Substitutions in an antibody Fv directed at a HicA family toxin

A surface that mixes basic, acidic and nonpolar side chains poses a chemical problem: a binder must cover the nonpolar groups while accommodating the charges beside them. Here that surface spans strands, a loop and a helical segment of a bacterial HicA family toxin from a type II toxin-antitoxin system. Nothing has been tested at the bench, so all structures and effects on binding are a model's predictions.

Target sequence: MTKLPRLKGQELIAALRKAGFEVLRVKGSHHFLQHPDGRRTVVPVHRGETIGPGLMGKILSDCEITPEELLKLL

Starting Fv: VH: QVQLQQSGAELVRPGTSVKVSCKASGYAWTDSFQEWIKQRPGQGLEWIGVIMRFYGITNYNEKFRVKATLTADKSSSTAYMQLSSLTSDDSAVYFCARRNENYWGQGTLVTVSA VL: DIVMTQAAPSVPVTPGESVSISCRSSKSLSKSKKQYPIFWFLQRPGQSPQVLIYRASKRASGVPDRFSGSGSGTAFTLRISRVEAEDVGVYYCMQARFFEDTFGSGTRLEIK

Structure prediction before any mutation:
Amino acid sequence: MTKLPRLKGQELIAALRKAGFEVLRVKGSHHFLQHPDGRRTVVPVHRGETIGPGLMGKILSDCEITPEELLKLL
Amino acid sequence: QVQLQQSGAELVRPGTSVKVSCKASGYAWTDSFQEWIKQRPGQGLEWIGVIMRFYGITNYNEKFRVKATLTADKSSSTAYMQLSSLTSDDSAVYFCARRNENYWGQGTLVTVSA
Amino acid sequence: DIVMTQAAPSVPVTPGESVSISCRSSKSLSKSKKQYPIFWFLQRPGQSPQVLIYRASKRASGVPDRFSGSGSGTAFTLRISRVEAEDVGVYYCMQARFFEDTFGSGTRLEIK
């Protein structure tokens, strides 16, 4: 029902930080995020590019965040 | 259903290297993390490190930073761990796993013997 | 460096009874005191480990509800009610903060 938003990596990271994730390490364009409860993901940040729908789905799955919850964090 | 199939047992000499494989089936290549864990005979579990297979990005337990190299082959859905400069302390069973999703390989026995 | 301590190397149990396995961290693992990056694993004899509990209290998919996790601060407990023969094995706690996983030394569950 709810469609995934088109977000740049920085926008997704900002939303995930609101959900309690912390950026723990940056290696190249890859930002390593982890929640205090152990959930973790990696978000690529490339200037001007949005996160593709396949990768977006996987990141949300890693974070256990529904598309509806993500929209509330924007 | 996800399955992780590891390569077979290895008997190797000290000072050499060995490469253990972990082939995934039944899930998308873009899965985020592949863990590697060491278990010496009769001992507990030690975390070696993790690789995000799509990007080849790794993070290591400092104890293993020089010993282990984690890589992945996108085309074959296979992750690899190479152990270098082998000593008898490296003799162990090595597991690959996706710990958050609870998928584990069957383990690969590495025996380092003169 | 975070150390995970399982003070009991083994715990005997009679089938059908309940048992608790303890784990302590050398530091508090959560600023919020609400969510903790604690996993519990079971390794049955001759098998690969499996996750039973994550986030200190959430059961992994397919894990019976007779397994439960609790705890806060630095002290965590895995409880197994109505122990069955297939529950024999070694139980490990693990902390997963900061992409640097650390296992406890393990506690063997033994049938009396």
């Amino acid at each position: 029902m709810t469609k995934l938003p088109r977000l740049k990596g920085q926008e997704l990271i900002a939303a995930l930080r609101k959900a309690g994730f912390e950026v723990l390490r940056v290696k190249g364009s890859h930002h390593f995020l982890q929640h205090p409860d152990g959930r973790r993901t990696v978000v690529p940040v490339h200037r001007g590019e949005t996160i593709g729908p396949g990768l977006m789905g996987k990141i949300l799955s890693d974070c256990e965040i529904t598309p509806e919850e993500l929209l509330k964090l924007l | 259903q996800v399955q992780l199939q590891q390569s077979g047992a290895e008997l190797v000499r000290p000072g050499t290297s060995v490469k253990v494989s972990c082939k995934a089936s039944g899930y998308a290549w873009t899965d985020s993390f592949q863990e590697w864990i060491k278990q010496r005979p009769g001992q507990g579990l030690e975390w070696i490190g993790v690789i995000m297979r799509f990007y080849g990005i790794t993070n290591y337990n400092e104890k293993f930073r020089v010993k282990a190299t984690l890589t992945a082959d996108k085309s074959s859905s296979t992750a690899y761990m190479q152990l270098s400069s082998l000593t008898s302390d490296d003799s162990a069973v090595y597991f690959c796993a996706r710990r958050n999703e609870n998928y584990w390989g069957q383990g690969t026995l590495v025996t380092v013997s003169a | 460096d975070i150390v995970m301590t399982q003070a009991a190397p083994s715990v005997p149990v009679t089938p059908g009874e309940s048992v608790s396995i303890s784990c302590r961290s050398s530091k508090s693992l959560s600023k919020s005191k609400k969510q903790y990056p604690i996993f519990w694993f079971l390794q049955r004899p001759g098998q690969s480990p499996q996750v039973l509990i994550y986030r200190a209290s959430k059961r992994a998919s397919g894990v019976p509800d007779r397994f439960s996790g609790s705890g806060s601060g630095t002290a965590f407990t895995l409880r197994i009610s109505r122990v069955e023969a297939e529950d024999v094995g070694v139980y490990y706690c693990m902390q997963a903060r900061f992409f640097e996983d650390t296992f406890g030394s393990g506690t063997r569950l033994e049938i009396k």

Numbering is sequential along each chain. Binder residues carry the prefix VH or VL, and all others belong to the target. Each design is built from and compared with the reference, the best design so far.

The first design, VL P37R, replaces a proline that rests against P36 and D37 in the target loop. Predicted affinity falls steeply, and the starting Fv remains the reference. The model cannot place the variant reliably. A long, positive side chain may fit poorly here, or the binder loop may miss the proline's rigidity.

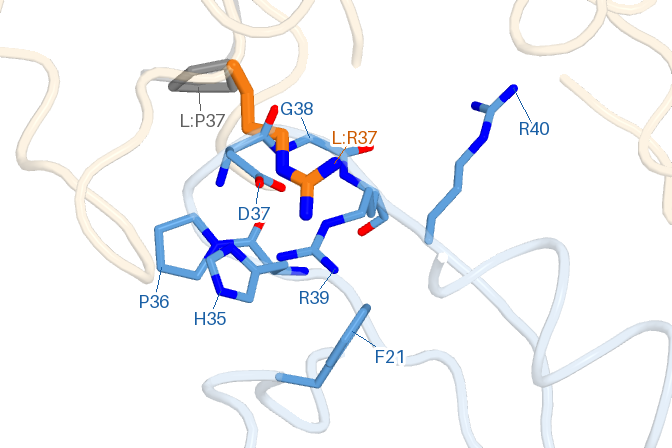
VL P37R overlaid on the reference pose near target P36, D37 and R39, with the old side chain gray, the new one orange and target residues blue. Throughout, dashed lines are the polar contacts of just the one model drawn; some don't hold up in repeat predictions, and the text doesn't count them.

VH T30V/R98K changes a threonine that grazes K58 and an arginine with no persistent target contact. Predicted affinity is essentially unchanged, and neither substitution is kept. The valine lies against K58, while VH Y55 loses contact with P44 and L55, so gains and losses may cancel.

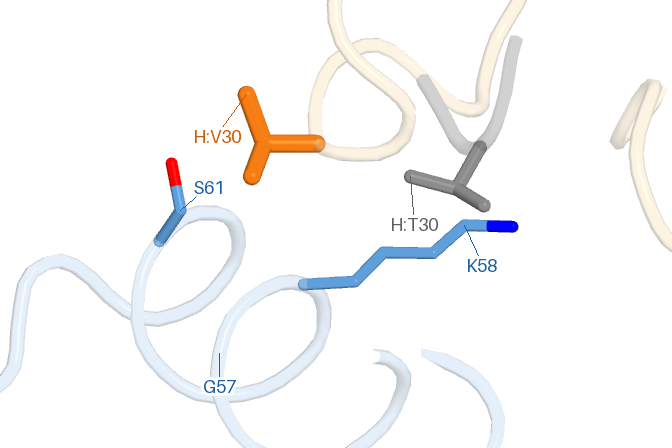
VH T30V near target K58 and S61, with the old binder overlaid on the new pose.

VL A96I enlarges a residue whose backbone hydrogen-bonds to Q34. The design scores above the reference and replaces it. Isoleucine retains that bond and reaches D37, while VH R99 and VH N100 gain hydrogen bonds to the G38 backbone. A closer fit around the target loop probably outweighs the contacts lost by VL Q35 and VL F98.

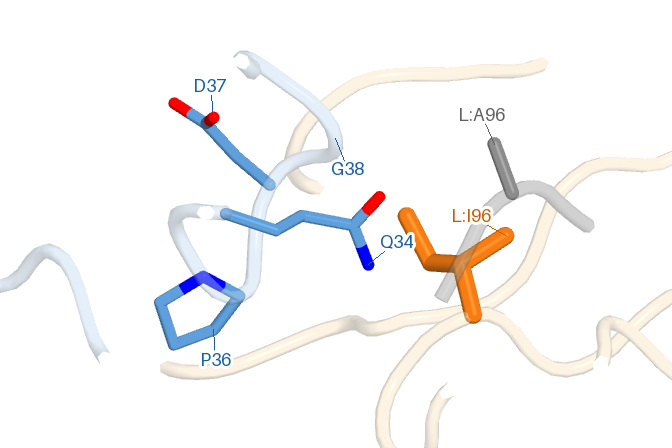
VL A96I beside target Q34, D37 and G38.

VL F39Y/F99Y adds hydroxyls to two rings, the first brushing D37 and the second lying against L24, R25 and F32. The predicted effect is negative, so both phenylalanines stay. VL Y39 makes only marginal contact, and VL Y99 loses F32. A polar group may be unwelcome on that largely nonpolar patch, although either substitution could be responsible.

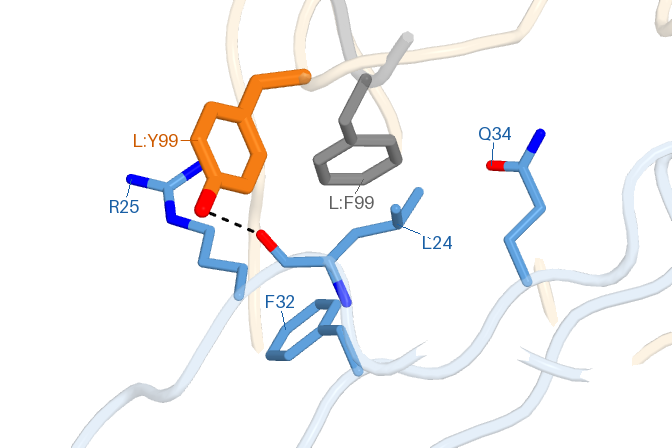
VL F99Y among target L24, R25, F32 and Q34.

In VH F33L/M52K, the original phenylalanine contacts F32, R40 and T41, and the methionine contacts V42. The result is a large predicted loss, and the pair is discarded. No dependable pose emerges, but a lysine here could be repelled by nearby K58.

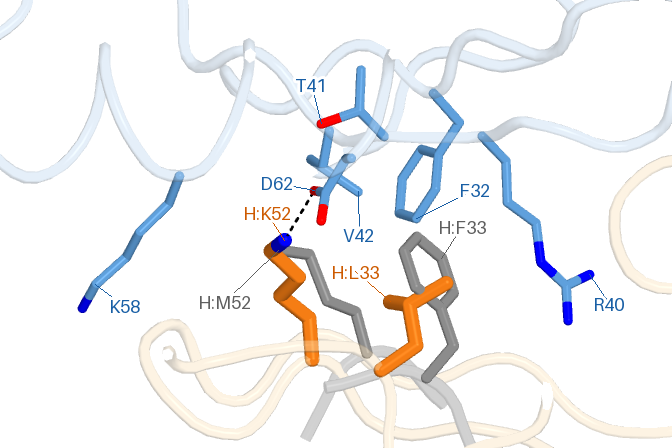
VH F33L/M52K with target F32, R40, V42 and K58.

VH F33L alone removes the same ring from F32, R40 and T41. It scores about level with the reference and is not adopted. The binder shifts, and the leucine keeps only R40, with new contacts elsewhere perhaps compensating. The preceding loss therefore probably stems from VH M52K, alone or in combination with the leucine.

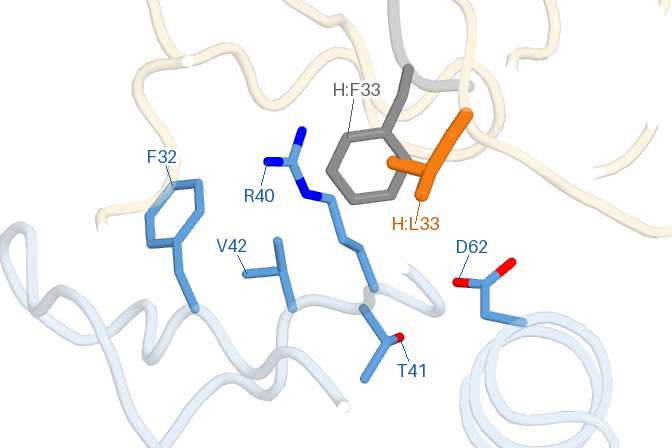
VH F33L facing target F32, R40 and T41.

VL P37R/R55N replaces the proline, now only skimming P36, and an arginine that forms salt bridges with D37 and E64 but sits near positive R39. Predicted affinity is much lower, and the reference stands. The pose is again uncertain. VL P37R has already produced such a result alone, so little can be inferred about the asparagine.

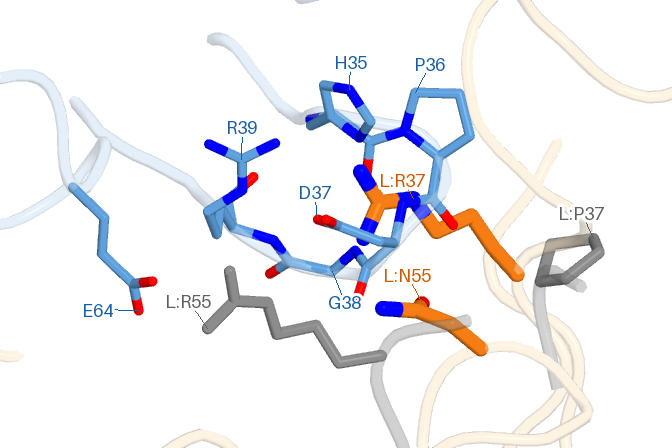
VL P37R/R55N overlaid on the reference pose near target P36, D37, R39 and E64.

VH M52D/F54Y alters the methionine against V42 and a phenylalanine without a stable target contact. Predicted affinity rises sharply, making this the reference. The aspartate still touches V42 and forms a salt bridge with K58, despite the nearby negative D62. The tyrosine lies against L55 and K58. Charge pairing and added packing on the helix plausibly both contribute.

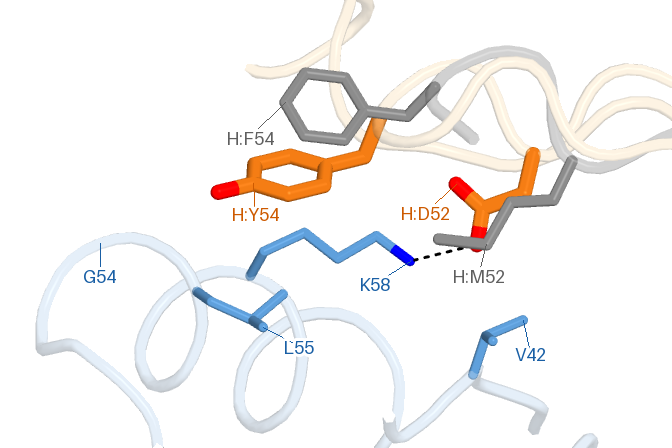
VH M52D/F54Y with target V42, L55 and K58.

VH D52S removes the carboxylate that pairs with K58 beside V42. The design scores far below the reference, so aspartate stays. The model finds no trustworthy pose. Serine offers neither aspartate's charge nor methionine's nonpolar bulk, and this result, together with the lysine variant, suggests that complementing K58 matters.

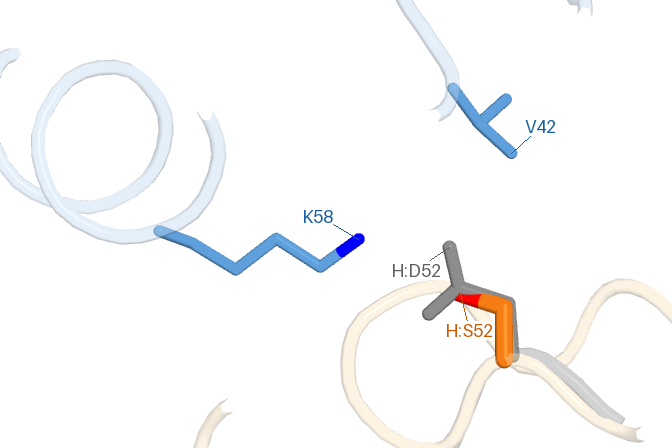
VH D52S overlaid on the reference pose beside target V42 and K58.

VH Y54G/VL F98Y removes the ring against L55 and K58 and modifies one at the edge of L24. A predicted loss follows, and neither is retained. Glycine hardly reaches K58, while the VL Y98 backbone hydrogen-bonds to R25. Lost helix packing or a more flexible loop is a likely cause, though the two substitutions are not separated.

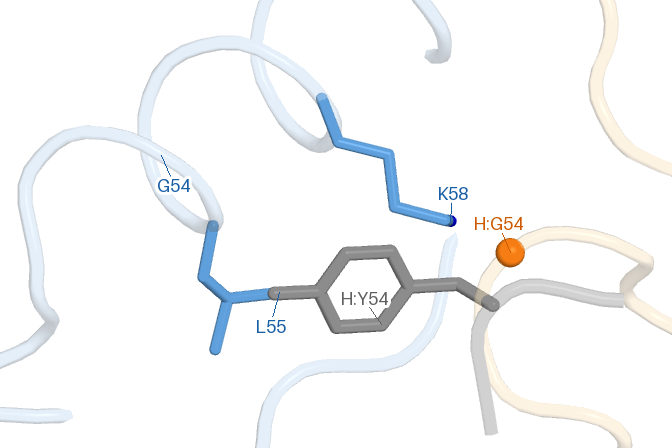
VH Y54G next to target G54, L55 and K58.

VH I57L/VL Y54H changes an isoleucine touching K27, H30 and F32 and a framework tyrosine touching D37. The predicted effect is strongly negative, and both are rejected. Leucine keeps only F32, and histidine makes no lasting contact. Thinner packing at two separate places may explain the size of the loss.

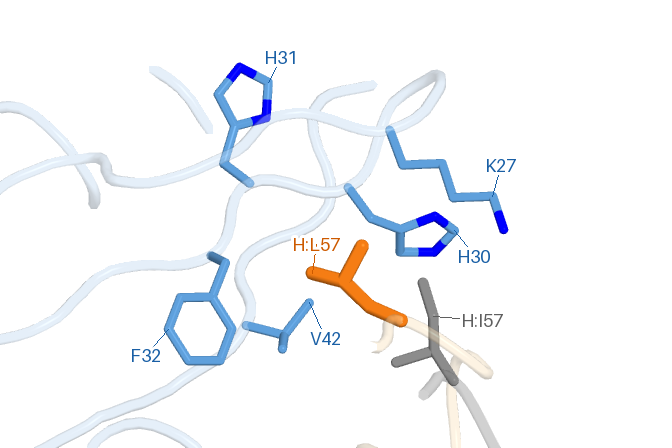
VH I57L near target K27, H30 and F32.

VL F39L shrinks a side chain that now rests on G38. Predicted affinity is lower, leaving the reference unchanged. Leucine loses that contact, and no other contacts change. Because glycine has no side chain to extend toward the binder, the larger ring is probably needed to reach it.

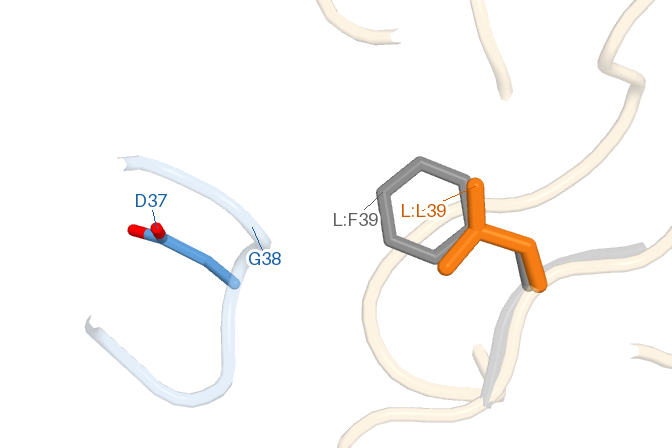
VL F39L opposite target D37 and G38.

VH Y54I/VL P37E exchanges the tyrosine on L55 and K58 and the proline lightly touching P36. This design scores below the reference and is set aside. Isoleucine holds K58 but loses L55, while glutamate contacts P36 and D37. Reduced helix coverage could be the cause, as could placing an acid beside D37.

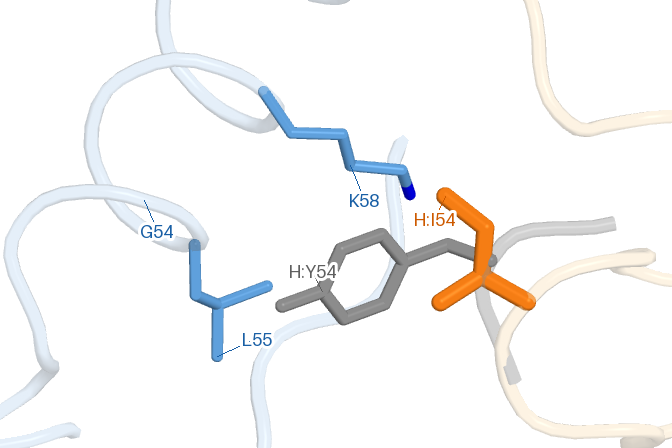
VH Y54I alongside target L55 and K58.

VH Y55L/VL R55N replaces a tyrosine contacting H30, V42 and L55, and the arginine paired with D37 near R39. There is a predicted gain, and the design becomes the reference. Leucine retains V42 and L55, asparagine lies against P36 and D37, and VH Y54 gains a hydrogen bond to the L55 backbone. The smaller leucine may let its neighbor settle, and relief of repulsion from R39 may offset the lost salt bridge. Neither substitution can be credited alone.

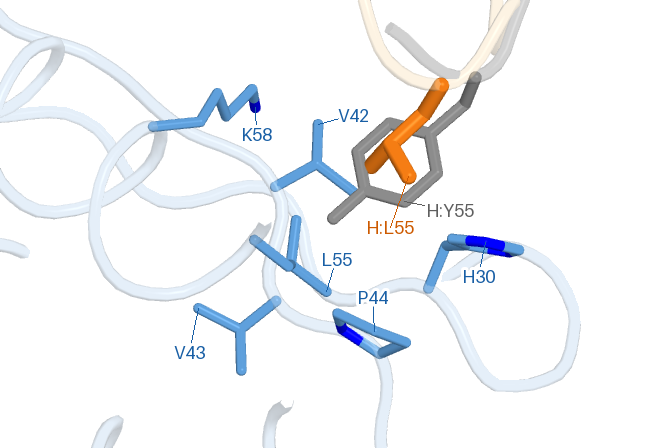
VH Y55L among target H30, V42 and L55.

VH I57V/VL K31A trims the isoleucine on H30 and F32 and a lysine with no consistent target partner. Predicted affinity stays about the same, and the reference is kept. Valine preserves both contacts and adds V42, while alanine meets P36. Valine shares isoleucine's branching at the beta carbon, which may suit this position better than leucine's shape.

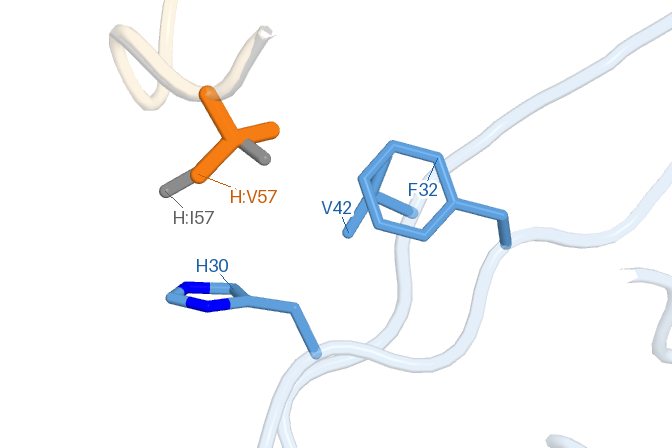
VH I57V beside target H30, F32 and V42.

The best design overall carries VH M52D/F54Y/Y55L and VL R55N/A96I. Its predicted affinity is much higher than that of the starting Fv, and its interface is modelled with confidence.

Final Fv: VH: QVQLQQSGAELVRPGTSVKVSCKASGYAWTDSFQEWIKQRPGQGLEWIGVIDRYLGITNYNEKFRVKATLTADKSSSTAYMQLSSLTSDDSAVYFCARRNENYWGQGTLVTVSA VL: DIVMTQAAPSVPVTPGESVSISCRSSKSLSKSKKQYPIFWFLQRPGQSPQVLIYNASKRASGVPDRFSGSGSGTAFTLRISRVEAEDVGVYYCMQIRFFEDTFGSGTRLEIK

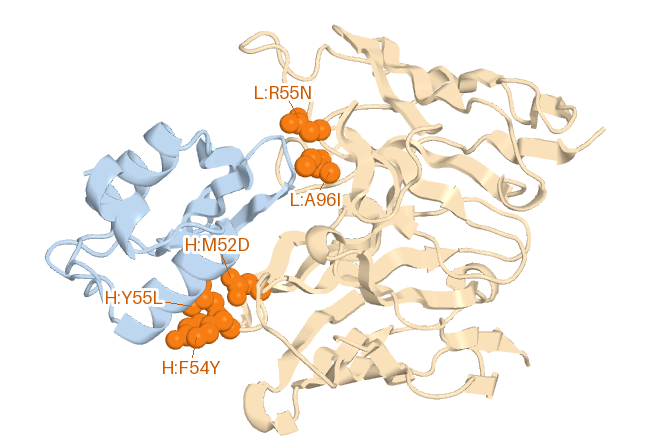
The final complex, with the target pale blue, the binder pale orange and side chains that differ from the start shown as orange spheres.

At the target helix, the predictions favor aspartate at VH 52 to pair with K58, tyrosine at VH 54 to cover L55 and K58, and leucine at VH 55 against V42 and L55. At the target loop, they favor isoleucine at VL 96, phenylalanine at VL 39 over G38, tyrosine at VL 54 and neutral asparagine at VL 55. Along the strands, they favor a beta-branched nonpolar residue at VH 57 and phenylalanine at VL 99. Of these preferences, only those at VH 52, VL 39 and VL 96 are supported by single substitutions. The modelled interface also includes salt bridges from VH D31 and VH E35 to R40 and from VL E100 to R25, which no design varies.

The predictions argue against serine or lysine at VH 52, arginine at VL 37, and giving up the aromatic rings at VL 39 and probably VH 54. Overall, they favor acids opposite the target's basic side chains, surrounded by closely fitting nonpolar and aromatic groups.